# Editing a minibinder against a Chloroflexota response regulator domain

The target is a response regulatory domain-containing protein from Chloroflexota, possibly just one domain of it.

Target sequence: MSIQKPPMDRTRIVIVDDQRELADMLSHVLTDEGYDVTVCSDGREAMRCVKDKQPAALILDVMMPETDGFEVLRQLRNDPAGRKLPVVLMSAAWRSHEKQRHIGTTLDIAPTVVLPKPFELAELDRCLRQLGVAPHQIA

Starting binder: MRRRRRRRRLRRLLRRALRLLRRFRRQRGGNDDNDDDDDILASMLSIFRNFRRRVQREDDEEEQ

A model of the two together, with the target as the first chain:
């Protein structure tokens, strides 16, 4: 008998972003929407976080000073735990026009949606819906 | 009952969001200026406004 693991189908999301304030805000909002959210503020620990939590989706920031989110995504897709994991990739649209093109071509083999900053919550919710991710699993 | 519990939770989240927003602006106001900070701030403001609207809806329902 285990205490409660998992709760009745709350969808798990991991956020990987070294900008703690934004990540914590996203975590609060997504928790209010019904998700089970974990924030991993060190991109180098992203694979461990994903393996530990086995999330239904990953929200990943591209622009981290010590770790390129694009590299994290590449590592993720080379591991069975992340090969098919839905990813919302947050990027700075105004500076990342070339990176967006590269991300698009790299992501052809797995479900990834790009979310340019700045964004509204409705856009994030839409990205998750595009990936087939909702706060509650099959009832 | 569920409404009161949800309203209390939303108010707590709103306070946390405001604190996070103020912390981010304080850090940005120092010496670390880059273009990505503006995009982050705009996103945080959009999230904060969403929380405020949720709290406002709950408060409007209470005052009857």
């Amino acid at each position: 008998m285990s205490i409660q693991k998992p709760p009745m189908d709350r969808t798990r999301i991991v956020i990987v972003d070294d900008q703690r304030e934004l990540a914590d805000m996203l975590s609060h909002v997504l928790t209010d929407e019904g998700y089970d959210v974990t924030v991993c503020s060190d991109g180098r620990e992203a694979m461990r976080c994903v393996k530990d939590k086995q999330p239904a989706a990953l929200i990943l920031d591209v622009m981290m000073p010590e770790t390129d989110g694009f590299e994290v995504l590449r590592q993720l897709r080379n591991d069975p735990a992340g090969r098919k994991l839905p990813v919302v990739l947050m990027s700075a649209a105004w500076r990342s026009h070339e990176k967006q093109r590269h991300i698009g071509t790299t992501l052809d083999i797995a479900p990834t949606v790009v979310l340019p900053k700045p964004f509204e919550l409705a856009e994030l919710d839409r990205c998750l819906r595009q990936l087939g991710v909702a706060p509650h699993q099959i009832a | 009952m569920r409404r009161r519990r949800r309203r209390r939770r939303l108010r707590r989240l709103l306070r946390r969001a405001l604190r996070l927003l103020r912390r981010f602006r304080r850090q940005r106001g120092g010496n670390d200026d880059n273009d990505d900070d503006d995009d982050i701030l705009a996103s945080m403001l959009s999230i904060f406004r969403n929380f405020r609207r949720r709290v406002q809806r709950e408060d409007d329902e209470e005052e009857q």

All structures and binding effects here are computed predictions, and none has been measured.

## The helical face around Met25 and His28

The first design changes binder Arg16 to Lys, Ala17 to Phe and Asp36 to Arg. Arg16 rests on target His28 and Ala17 on target Met25, while Asp36 grazes target Met63, Ala92 and Trp94. Predicted engagement of the target intensifies greatly, and this becomes the reference, the best design so far and the base for further edits.

Lys16 keeps the old contact, Phe17 spreads across target Met25, His28 and Val29, and Arg36 settles against target Met63. The ring plausibly covers greasy surface that alanine left open, though the three edits share the credit.

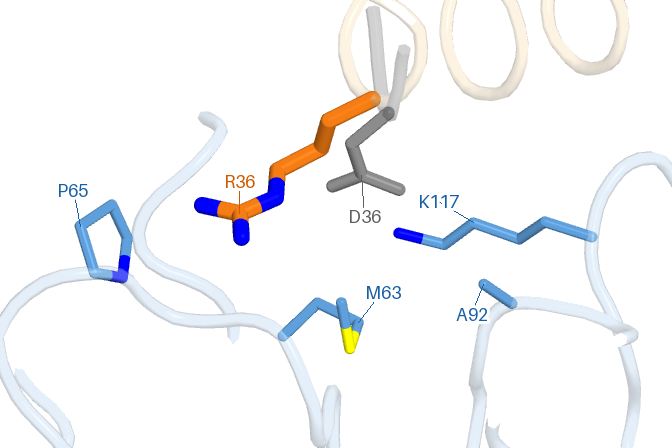
Asp36 to Arg near target Met63, Ala92 and Lys117, with the old side chain gray, the new one orange and target residues blue. Throughout, dashed lines are the polar contacts of just the one model drawn; only those that persist from model to model count as bonds in the text.

Next come Leu13 to Ile, Arg23 to Tyr and Ile47 to Leu. On the target, Leu13 touches His28 and Asp32, Arg23 forms a salt bridge with Glu21, and Ile47 meets Met25 and Leu121. This variant is predicted to bind far less strongly, so the reference stands.

Ile13 loses target Asp32, Tyr23 touches target Glu21 without a charge to pair with it, and Leu47 trades target Leu121 for Leu26. Any of these could contribute.

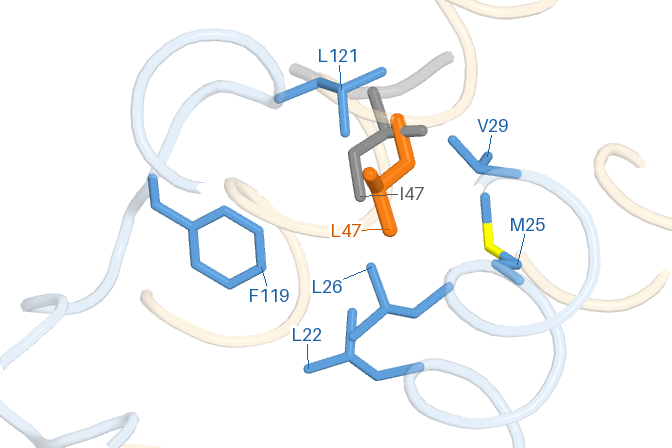
Ile47 to Leu among target Met25, Leu26 and Leu121.

Another design combines Phe24 to Lys with Ile47 to Trp. Phe24 lies against target Gln19 and Glu21, and Ile47 against target Met25 and Leu121. Predicted binding is much lower, and the edits are dropped. No reliable bound arrangement emerges, so reasons are guesses: tryptophan may be too bulky here, or the ring at 24 may be missed.

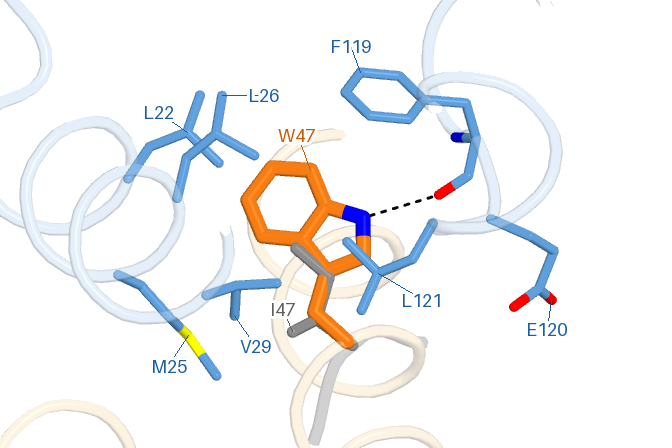
Ile47 to Trp near target Met25, Val29 and Leu121.

## The acidic edge at Glu21

Phe24 to His is paired with Gln27 to Thr. Phe24 covers target Gln19 and Glu21, and Gln27 only brushes the latter. Modelled engagement wanes sharply, leaving the reference in place. His24 retains only target Glu21, and Thr27 finds no lasting contact. A smaller, more polar ring may cover this edge less well.

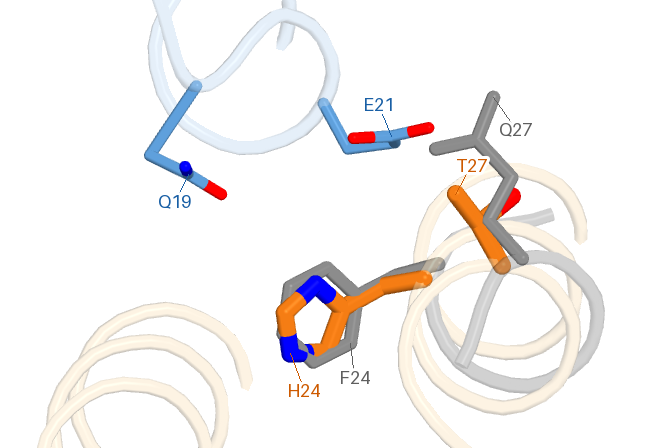
Phe24 to His and Gln27 to Thr beside target Gln19 and Glu21.

The next edits are Lys16 to Ser, Leu20 to His and Asp37 to Val. Lys16 leans on target His28, Leu20 sits among target Glu21, Asp24 and Met25, and Asp37 has no steady partner. The variant is expected to bind much less strongly and is set aside.

Ser16 hardly reaches target His28, and Val37 stays out of contact. His20 keeps leucine's neighbors and adds a hydrogen bond to target Glu21, which may not repay the cost of placing a polar ring against methionine.

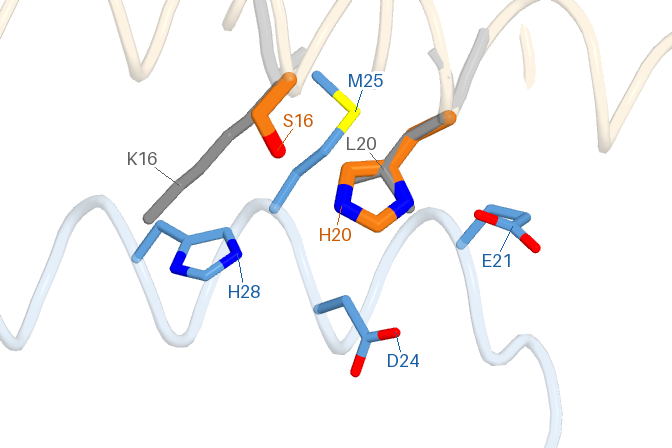
Leu20 to His and Lys16 to Ser along target Glu21, Asp24, Met25 and His28.

Now Arg23 to Ala joins Arg54 to Gln. Arg23 pairs with target Glu21, while Arg54 skims target Leu121. For these edits, predicted binding is about steady, and the reference is retained. Ala23 still touches target Glu21, and Gln54 has no regular partner. The lost salt bridge seems dispensable, perhaps because water competes well for exposed charges.

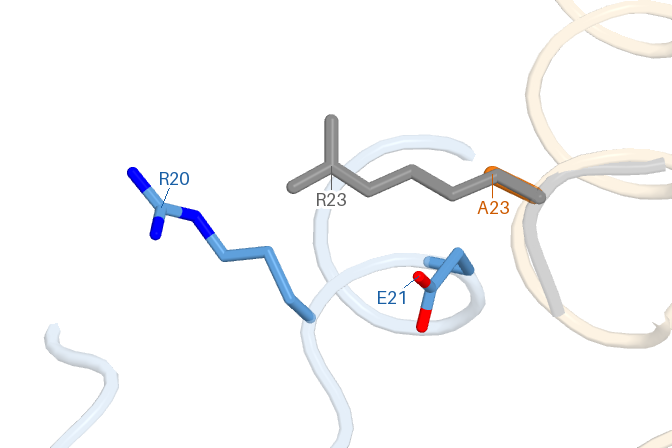
Arg23 to Ala beside target Arg20 and Glu21.

## Where both binder helices meet Met25

Phe17 to Leu and Met44 to Tyr involve opposite binder helices. Phe17 spans target Met25, His28 and Val29, and Met44 nestles against target Glu21, Leu22 and Met25. Computed engagement falls steeply, and neither edit is kept. The binder's placement is too uncertain to read contacts from. Leucine may cover too little, or rigid tyrosine may not fit where methionine bends.

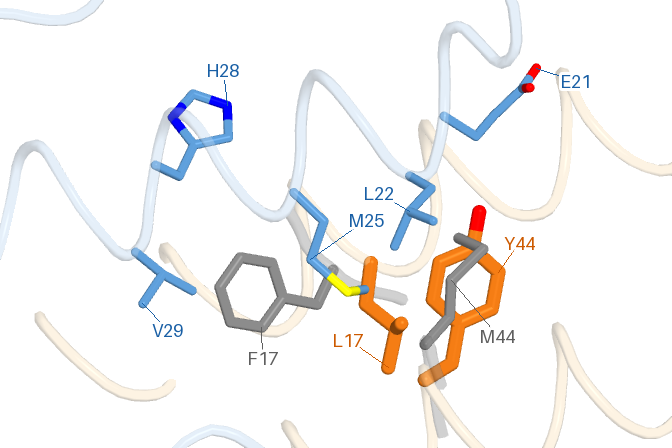
Phe17 to Leu and Met44 to Tyr, overlaid on the reference pose near target Leu22, Met25 and Val29.

The same two residues, both neighbors of target Met25, change again in Phe17 to Gln and Met44 to Ile, along with Arg36 to Met, where arginine touches target Met63. This variant is predicted to bind far more weakly and is discarded. Again there is no trustworthy pose. Losing the ring, losing the charge and adding a branch at 44 are all possible causes.

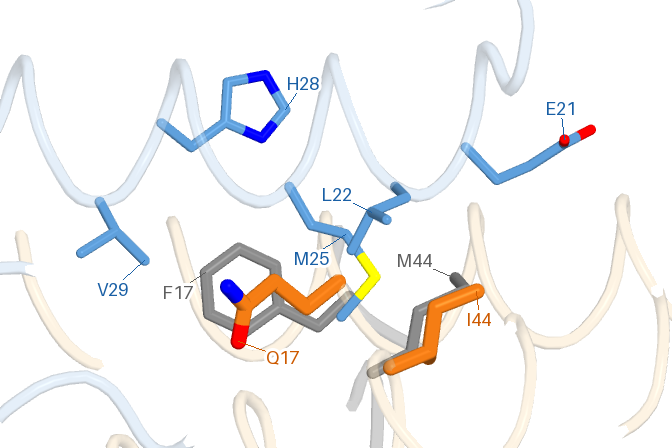
Phe17 to Gln and Met44 to Ile near target Leu22, Met25 and His28.

## The loops around Gln19 and Phe119

The following design makes Gly29 to Ala and Ile40 to Ala. Gly29 sits in the binder's loop with no steady target contact, and Ile40 presses on target Gln19 and Leu22. Predicted binding is higher, and this becomes the reference.

Ala29 remains out of contact and Ala40 only grazes isoleucine's partners. However, binder Arg36 gains a salt bridge to target Asp17, plus packing and a backbone hydrogen bond with target Gln19. Trimming residue 40 may let the arginine settle into this acidic site, although Ala29 could also help by stiffening the loop.

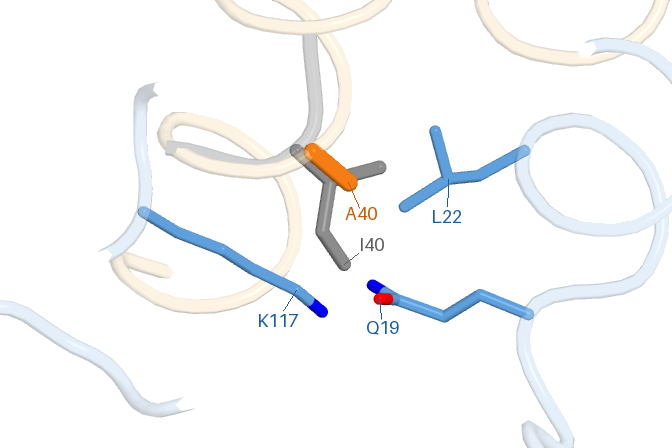
Ile40 to Ala near target Gln19, Leu22 and Lys117.

Ala42 to Glu, Ser46 to Ile and Arg54 to Lys follow along the binder's second helix. The old residues touch target Pro118, Glu120 and, faintly, Leu121, respectively. Predicted engagement wanes, so the edits are not carried forward. Glu42 and Ile46 keep the same partners, and Lys54 has none that lasts. These small contact changes do not explain the decline.

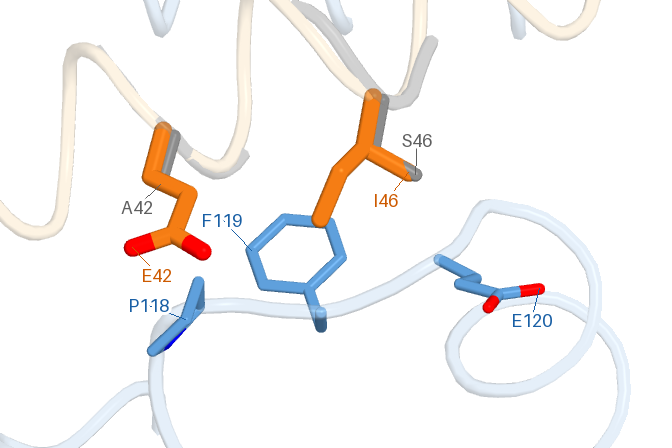
Ser46 to Ile and Ala42 to Glu along target Pro118, Phe119 and Glu120.

Ser46 to Ile returns, this time with Ser43 to Thr. Ser43 hydrogen bonds to the backbone of target Phe119, and Ser46 lies against target Glu120. The variant is expected to bind about as strongly, and the reference holds. Thr43 touches target Leu22 and Phe119 but lacks the hydrogen bond, while Ile46 adds target Phe119. Extra packing may offset the lost bond.

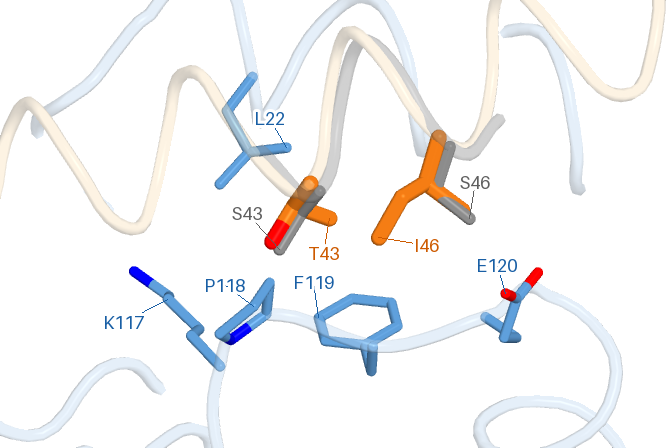
Ser43 to Thr and Ser46 to Ile near target Leu22, Phe119 and Glu120.

## Along the helix from Glu21 to Val29

The next design carries Lys16 to Arg, Phe17 to Val and Phe24 to Tyr. On the target, Lys16 meets His28, Phe17 covers Met25, His28 and Val29, and Phe24 now touches just Glu21. Expected binding is far lower, and the reference stays.

Arg16 and Tyr24 preserve their contacts, but Val17 reaches only target Met25. That shrunken footprint is a likely cause, though binder Arg28 also loses a salt bridge to target Glu21.

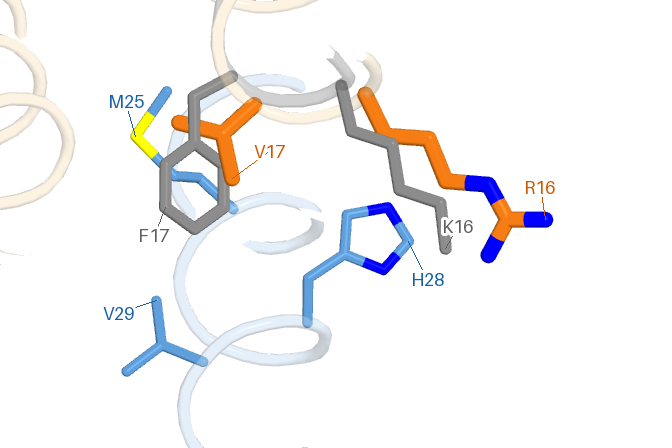
Phe17 to Val and Lys16 to Arg against target Met25, His28 and Val29.

Phe17 to Met and Phe24 to Gln replace the same two rings, which lie over the target's Met25 patch and Glu21, respectively. Modelled engagement weakens greatly, and both edits are dropped. Gln24 still meets target Glu21, but Met17 misses target His28 and Val29. A flexible chain seems a poor substitute for a broad ring, although position 17 never changes alone.

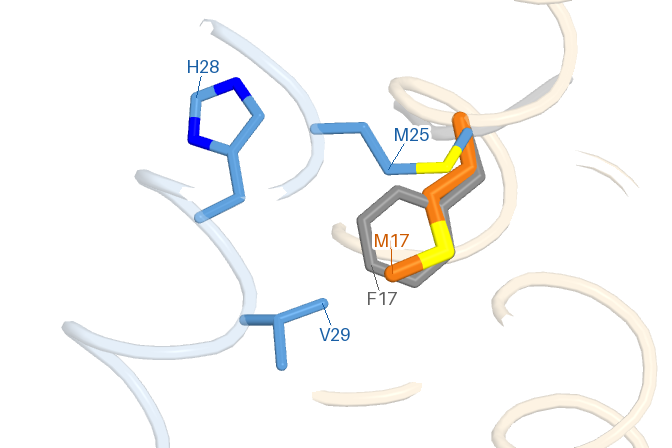
Phe17 to Met beside target Met25, His28 and Val29.

Then come Gln27 to Leu, Ile47 to Leu and Arg54 to Lys. Ile47 rests on target Met25, while Gln27 and Arg54 brush target Glu21 and Leu121, respectively. This variant is predicted to bind less strongly and is not adopted.

Leu27 remains marginal, Leu47 adds target Leu26 and Leu121, and Lys54 pairs with target Asp32. Elsewhere, binder Phe51 loses target Val29, and binder Arg36 its backbone hydrogen bond to target Gln19. Local gains may come at the cost of the overall fit.

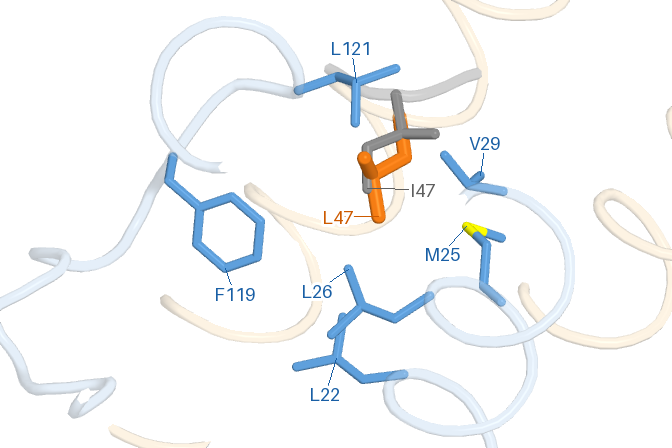
Ile47 to Leu near target Met25, Leu26 and Leu121.

## The aspartate cluster and neighboring loop

Arg36 to Lys comes with Ser43 to Tyr. Arg36 forms salt bridges with target Asp17, Asp18 and Asp61 and hydrogen bonds with target Gln19 and Met63, while Ser43 bonds to target Phe119's backbone. Predicted binding is much lower, and the reference is unchanged.

The complex has no dependable pose. Lysine keeps the charge but lacks arginine's broad, flat hydrogen-bonding tip, and tyrosine may crowd the loop. Either could be responsible.

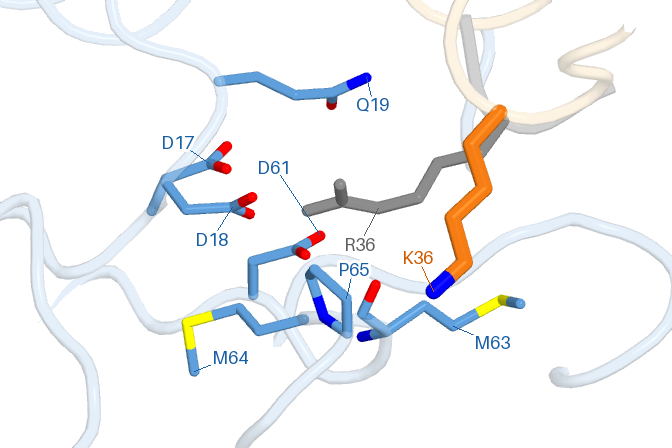
Arg36 to Lys, overlaid on the reference pose among target Asp17, Asp18, Asp61 and Met63.

Ala42 to Glu, Ser43 to Thr and Ser46 to Ile are now combined, at residues touching target Pro118, Phe119 and Glu120, respectively. Predicted engagement persists essentially unchanged, so the reference remains.

Glu42 keeps its partner, Thr43 again swaps its hydrogen bond for packing on target Leu22, and Ile46 adds target Phe119. Glu42 and Ile46 thus appear tolerable, suggesting that their earlier decline came from Lys54 or that Thr43 compensates.

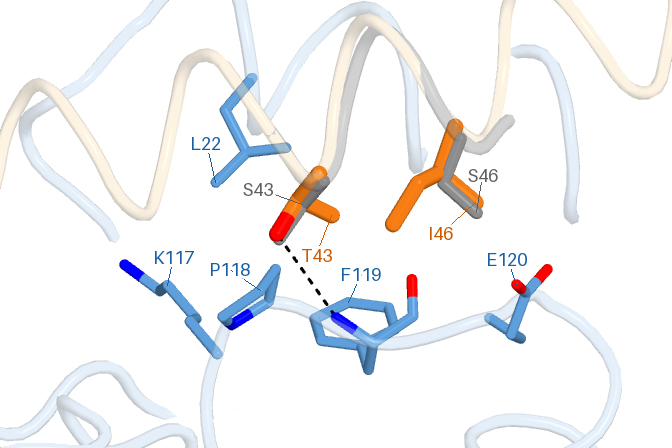
Ser43 to Thr and Ser46 to Ile along target Leu22, Pro118, Phe119 and Glu120.

## What this target wants

The best design carries Arg16 to Lys, Ala17 to Phe, Gly29 to Ala, Asp36 to Arg and Ile40 to Ala. It is predicted to bind far better than the start, with a confidently modelled interface.

Final binder: MRRRRRRRRLRRLLRKFLRLLRRFRRQRAGNDDNDRDDDALASMLSIFRNFRRRVQREDDEEEQ

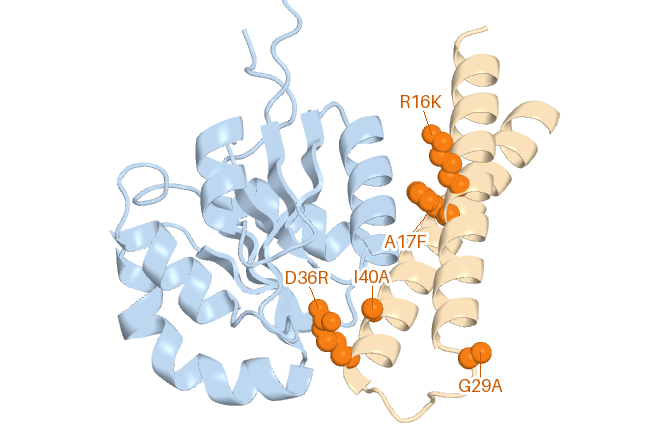
The final complex, with the target pale blue, the binder pale orange and side chains that differ from the start as orange spheres.

The predictions favor a hydrophobic center around target Met25 and Val29, built from binder Phe17, Leu20, Met44, Ile47 and Phe51, with Phe24 over target Glu21 and a long side chain at 16 reaching target His28. They also favor arginine at 36 in the target's aspartate cluster, probably helped by a small residue at 40.

Binder position 43 accepts serine or threonine against target Phe119, and positions 23, 42 and 46 allow some variation. Since edits always came in groups, the cautions are tentative: avoid replacing either ring at 17 and 24, putting polar groups in the center, or adding bulk at 43, 44 or 47.